# A nanobody against an Altererythrobacter PqqD family protein

Target, the PqqD family protein: MNAIIKQQADLIETQVDDELVIVSLVNGEFYSLKDTGLAIWQAIDGTRDEASLISTLASKCGAPEVEIAEDVQTFLSDLELNGFIKSR

Starting nanobody: QVQLVESGGGLVQSGDSLRLSCTASGREVSFKSMGWYRQAPGKRRELVADITSGGSTNYADSVKGRFTISRDNTKDTVYLQMNSLKPEDTAVYYCNAVSASGSLEYWGKGTQVTVSS

Predicted complex (target, then binder):
Amino acid sequence: MNAIIKQQADLIETQVDDELVIVSLVNGEFYSLKDTGLAIWQAIDGTRDEASLISTLASKCGAPEVEIAEDVQTFLSDLELNGFIKSR
Amino acid sequence: QVQLVESGGGLVQSGDSLRLSCTASGREVSFKSMGWYRQAPGKRRELVADITSGGSTNYADSVKGRFTISRDNTKDTVYLQMNSLKPEDTAVYYCNAVSASGSLEYWGKGTQVTVSS
């Protein structure tokens, strides 16, 4: 069971209207999240592995896990590619 | 990590042309779309133009007929050809890319375009 951990020490997060703006302290680039991506990001609390994260989000959305799993997995890959998360 | 690097901004006179370019560097990634936004002082950031991986383009009404977006399929580069520039086009122009998931957006640091009358 590998909890997903945000690399928050490397990031500055600022809410601007309906978007979360992220600035990386590692490379100085900036990024944004909204809608589904923001909801997934907010559900990463340092205690959930991928399966638990999918389960939690499915429950919140009132949707079967199978309907959201691929979207969550793809987004986690985007986050990992950019160094925003890692597994413990 | 993915970086977007803009170039081509500057100071020009009304009626002039400029060509902006934006190259994605870092890891090789597939984007759903790339494009350009702009933000003038005191205004919200607005879409100028974007182009999908399939080549479909979309333009703000204020730039239709004057601006053309294109993409180099052999490089992760998008271009904005800006013709018949007006003082109203003065803004910081930001390159934008949408991740394969559609849920993460990447932003360049912006390039200043200033159009004097």

The site joins a strand, target G28 to L33, with helical surfaces around target G37 and from D71 to N82. The binder's CDR3 lies across both, and binder E105 and W107 pair backbone to backbone with target S32 and F30. Numbering is sequential along each chain, with no antibody scheme. All structures and binding effects here are computed, not measured.

## CDR3 between strand and helix

The first design combines L104V and Y106E. Binder L104 rests against target L33 and D78, while Y106 lies on target Y31 and hydrogen-bonds to N82. The variant is predicted to be far less able to bind, and no reliable pose emerges. Lost hydrophobic bulk or the added charge could be responsible, and the starting nanobody remains the working design.

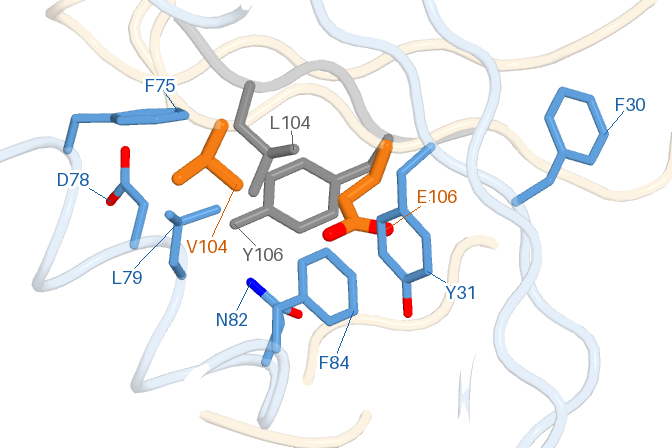
L104V and Y106E overlaid on the earlier pose near target Y31, D78 and N82, with old side chains gray, new ones orange and target residues blue. These views use one predicted model apiece and draw its polar contacts as dashes; the discussion ignores those that don't recur across predictions.

S103T adds a methyl group to a serine that touches target F75. Modelled binding appears diminished, so serine stays. Threonine also reaches target T36 and G37, but a branch at the beta carbon, right beside the backbone, may fit this spot poorly.

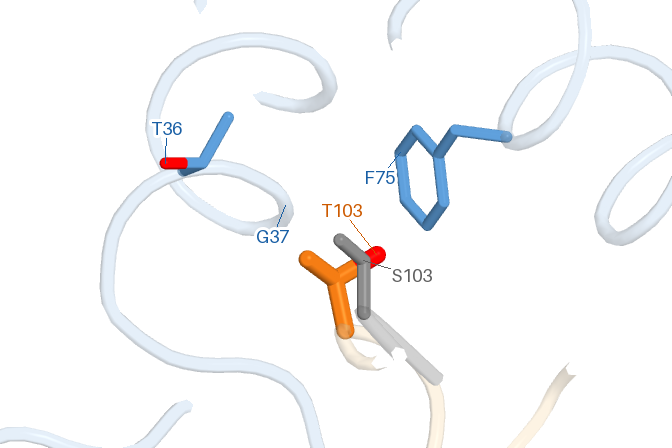
S103T beside target T36, G37 and F75.

E105Y replaces a glutamate whose only contact is its backbone pairing with target S32. With it applied, binding is predicted to be enhanced. Tyrosine keeps the pairing and lays its ring against target S32 and K34, and this added surface plausibly helps. E105Y enters the working design.

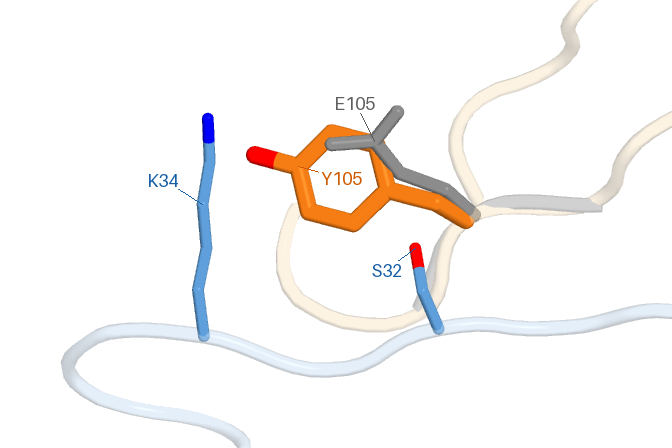
E105Y beside target S32 and K34.

L104V now comes alone, shortening a leucine that here contacts target L33, D78 and F84. The computed result is a much poorer binder, and the mutation is dropped. Valine touches target L33 and F75 but misses D78 and F84, and the binder's N-terminus loses hydrogen bonds. It is probably too short to fill the space between strand and helix.

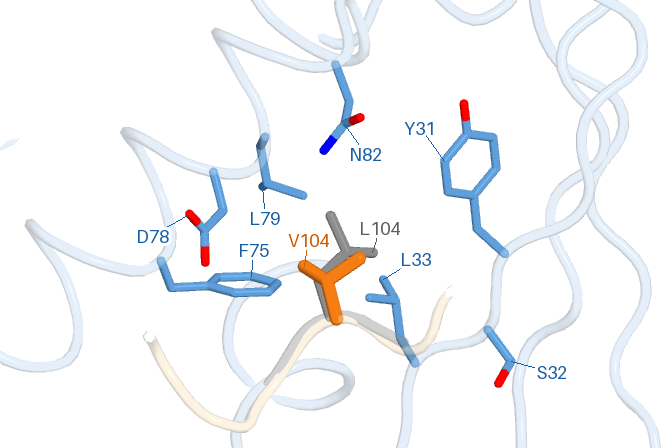
L104V among target L33, F75 and D78.

S103P puts proline in place of the serine next to target F75. Predicted binding falls sharply. Proline touches target G37 and F75, while the distant binder Q1 loses its hold on target N82. The rigid ring may distort the loop and shift the whole binder. Serine is retained.

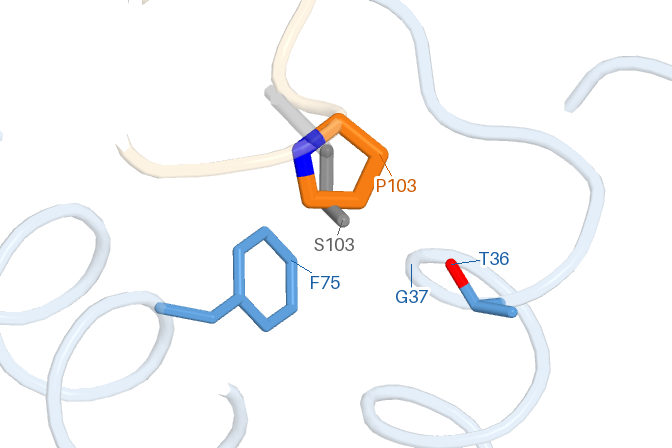
S103P beside target T36, G37 and F75.

## The CDR3 tip and its neighbours

S99M and S101K replace two serines that hydrogen-bond to target D78; S101 also sits against target T74 and F75. Together they are expected to reduce binding, and neither is kept. Methionine merely touches D78, and lysine finds no stable partner despite the acidic surface. Binder S103 and L104 pick up bonds to D78, apparently without making up the loss.

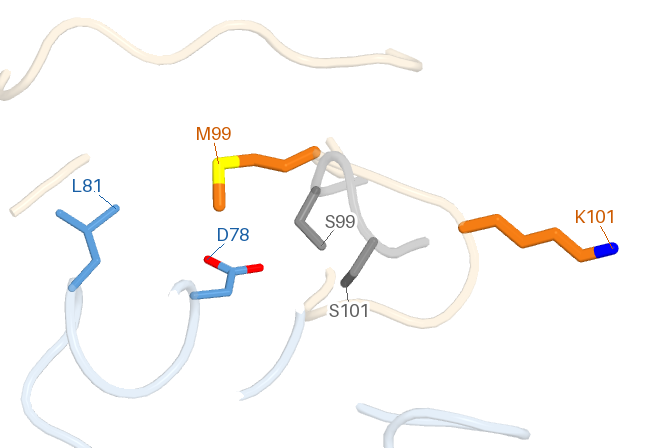
S99M and S101K near target D78 and L81, with the old binder overlaid on the new pose.

The next design pairs S101G, at the serine bonded to target D78, with Y105H, at the ring covering target S32 and K34. It is predicted to be less able to bind and is set aside. Glycine only grazes target T74, and histidine keeps just the backbone pairing. Either loss could account for the decline.

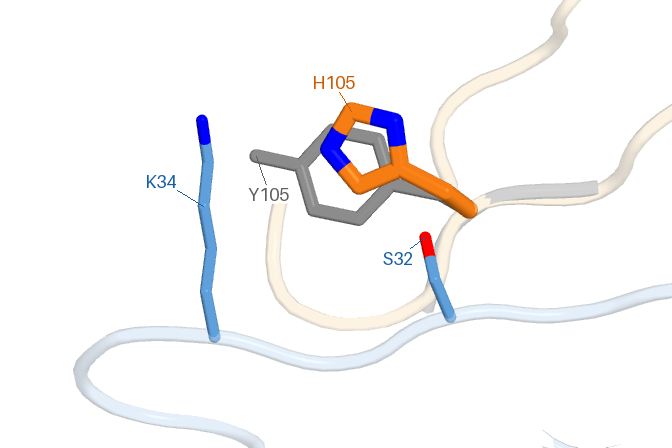
Y105H beside target S32 and K34.

In CDR1, R27I replaces an arginine that leans on target L81. Modelled binding appears unaffected. Isoleucine makes no lasting contact, and a salt bridge from binder R44 to target D17 lapses, suggesting that both interactions are peripheral. The working design keeps arginine.

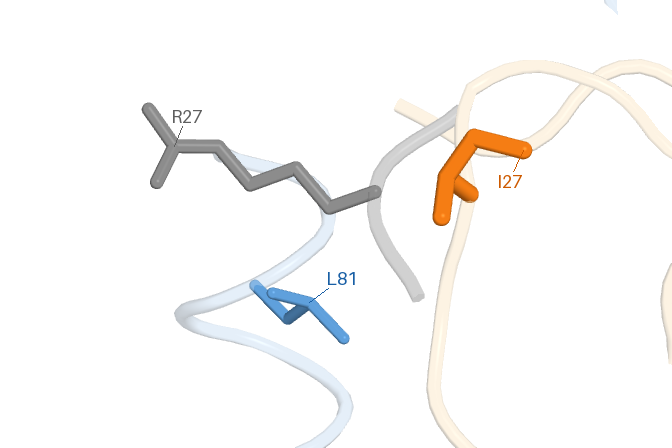
R27I near target L81.

S103Q and Y105S lengthen the residue touching target F75 and remove the ring from target S32 and K34. Binding is predicted to be maintained. Glutamine contacts target T36, G37 and F75 and hydrogen-bonds to the G37 backbone, while serine preserves only the strand pairing. A gain at 103 may offset a loss at 105, though the two are not separated. Neither is adopted.

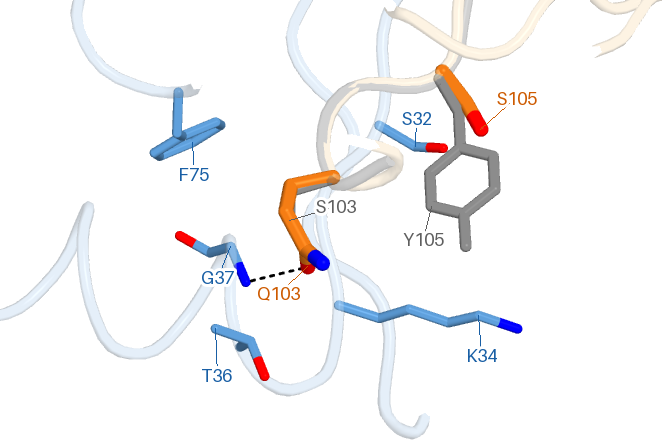
S103Q and Y105S with target S32, K34, T36, G37 and F75.

## Around target F75 and D78

L104Y enlarges the leucine seated among target L33, D78 and F84. The variant is expected to be far less able to bind, and it has no dependable pose. Taken with valine, this suggests a pocket that is particular about shape, with too little room for a rigid phenol ring. Leucine stays.

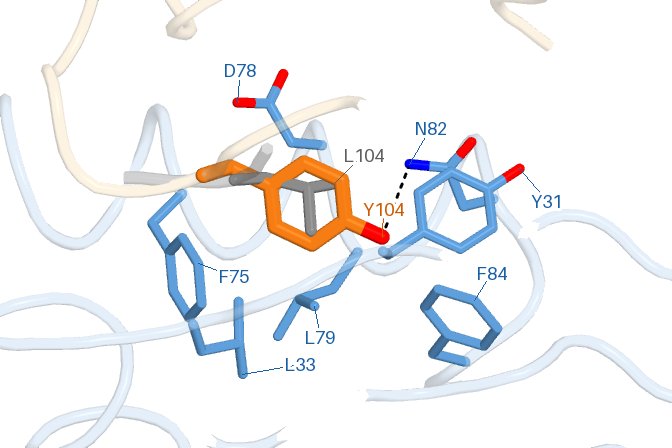
L104Y among target Y31, L33, D78 and F84.

S99L changes a serine that touches and hydrogen-bonds to target D78. Computed binding appears greatly diminished, and the mutation is discarded. Leucine still touches D78 but cannot bond to it, and binder Q1 loses several hydrogen bonds. Covering a carboxylate with hydrocarbon while offering no replacement bond is probably costly.

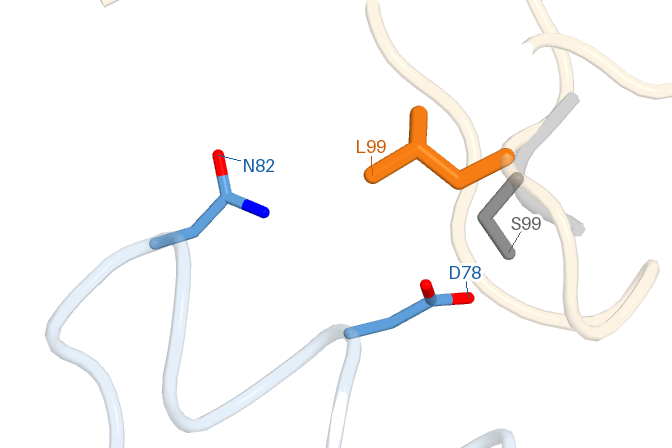
S99L beside target D78 and N82.

S103I brings a larger hydrophobic group to the serine's place beside target F75. Binding is predicted to be strongly reduced. Isoleucine reaches target T36, G37 and F75, but binder L104 slips off target F84 and N-terminal hydrogen bonds disappear. As with threonine, beta branching may disturb how the loop sits. The working design is unchanged.

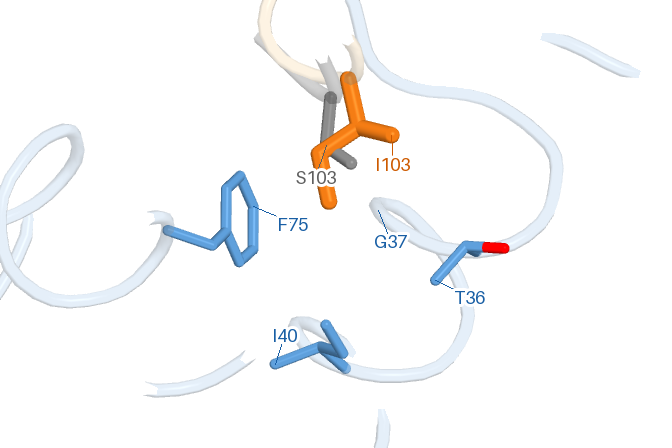
S103I near target T36, G37, I40 and F75.

S103L is paired with Y106H, altering both the contact with target F75 and the tyrosine that lies on target Y31 and bonds to N82. The model favors this variant as better able to bind, and both mutations are carried forward. Leucine covers target T36, G37 and F75, while histidine keeps Y31 and gives up N82. Leucine branches farther from the backbone than isoleucine, which may let it reach the same patch without strain, but neither mutation can be credited alone.

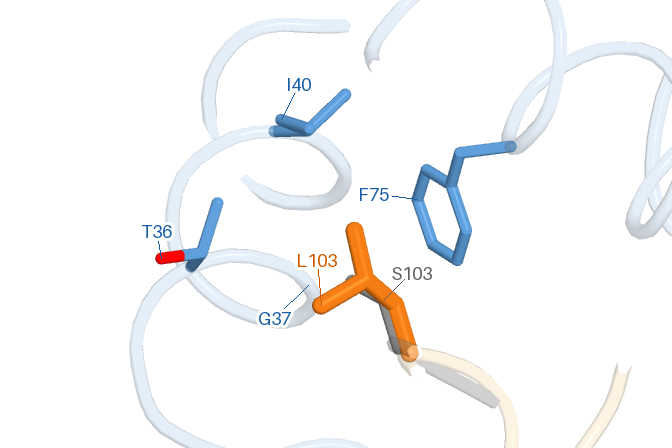
S103L near target T36, G37, I40 and F75.

S101I and L104N alter the serine bonded to target D78 and the leucine now contacting target Y31, L33 and F84. Predicted binding drops steeply, with no trustworthy pose, and both are rejected. Isoleucine lacks the hydroxyl, and asparagine brings a polar amide to a largely hydrophobic pocket. Either could be enough.

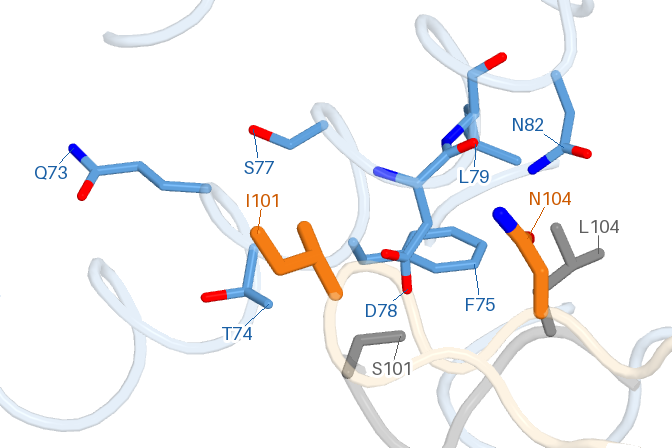
S101I and L104N overlaid on the earlier pose near target T74, F75, D78 and L79.

## The flanks of the site

V29W enlarges a CDR1 residue that only brushes target L81, and Y105D replaces the ring on target S32 and K34. Binding is expected to be maintained. Tryptophan finds no consistent contact, and aspartate keeps the backbone pairing. New bonds from binder L4 and H106 to target E29, and from binder R45 to target E19, may compensate for the lost ring. The pair is not taken forward.

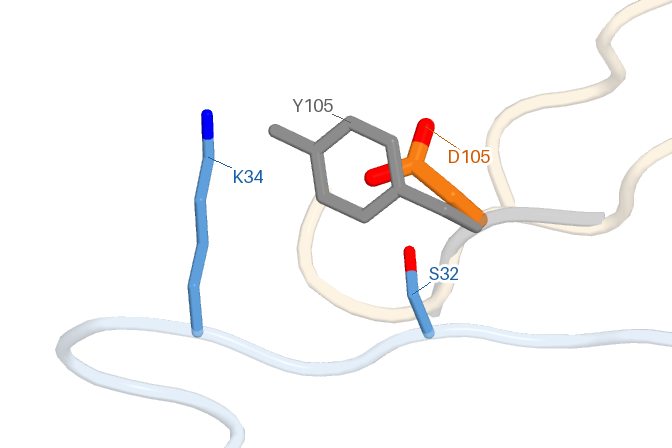
Y105D beside target S32 and K34.

S99Y places a large ring where serine bonds to target D78. The variant is predicted to be better able to bind and becomes the working design. Tyrosine spans target D78, L81 and N82 and hydrogen-bonds to N82, while binder L4 and H106 bond to target E29. Unlike leucine or methionine, it replaces the lost hydrogen bond and covers more of the helix, which likely explains the gain.

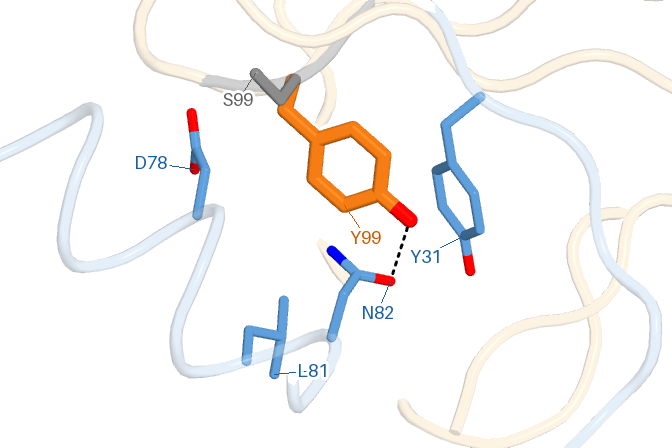
S99Y with target Y31, D78, L81 and N82.

S101E introduces a charge at the serine that contacts target T74 and F75 and bonds to D78. Modelled binding appears diminished, so serine stays. Glutamate loses the D78 bonds and lies against target T74 and D71, whose like charge probably repels it. Binder Y99 also loses packing against target L81 and N82.

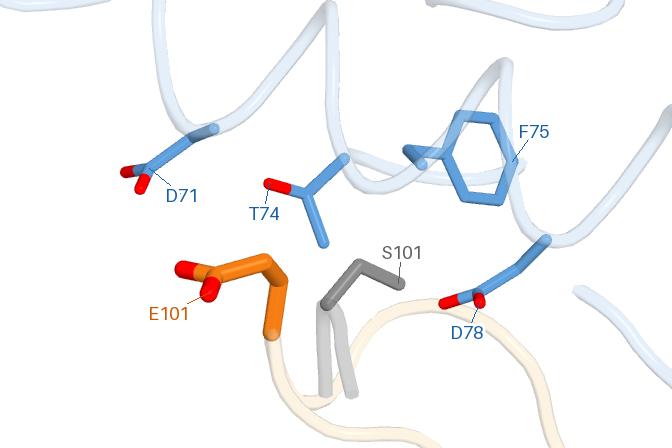
S101E among target D71, T74, F75 and D78.

Y99I replaces the tyrosine spanning target D78, L81 and N82. Binding is predicted to be reduced, and tyrosine is retained. Isoleucine touches only D78, consistent with aliphatic side chains here lacking both the ring's reach and a hydrogen-bonding group.

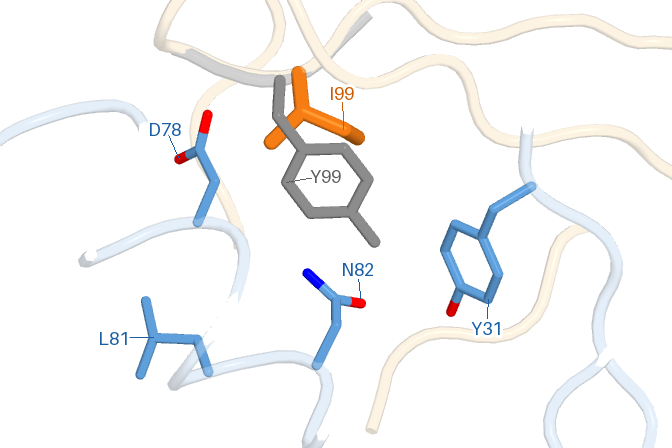
Y99I with target Y31, D78, L81 and N82.

## The whole interface

The best design carries S99Y, S103L, E105Y and Y106H. It has a confidently modelled interface and is predicted to bind far better than the starting nanobody.

Final sequence: QVQLVESGGGLVQSGDSLRLSCTASGREVSFKSMGWYRQAPGKRRELVADITSGGSTNYADSVKGRFTISRDNTKDTVYLQMNSLKPEDTAVYYCNAVYASGLLYHWGKGTQVTVSS

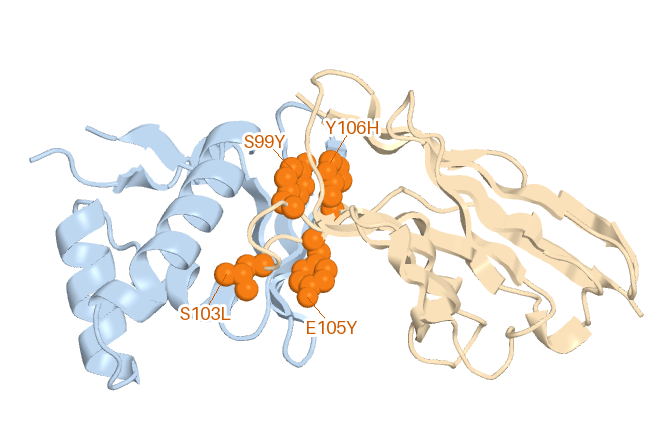
The final complex, with the target pale blue, the binder pale orange and side chains that differ from the start as orange spheres.

The predictions favor a binder that pairs with the target strand at S32 and F30, through binder 105 and W107, and seats L104 against target Y31, L33, D78 and F84. Every design replacing that leucine fares much worse, although only valine and tyrosine are tested alone.

Along the helix, they favor a small hydrogen-bonding serine at binder 101 for target D78, and tyrosine at 99 to cover target L81 and bond to N82. At 103, leucine suits the patch of target T36, G37 and F75, with the caveat that it arrives together with H106, which meets target E29 and Y31. Tyrosine improves on glutamate at 105, but that side chain seems more negotiable, as do the CDR1 positions tried.

The choices to avoid are aliphatic residues at binder 99, an acid at 101 near target D71, proline or beta branching at 103, and a change of size or shape at 104.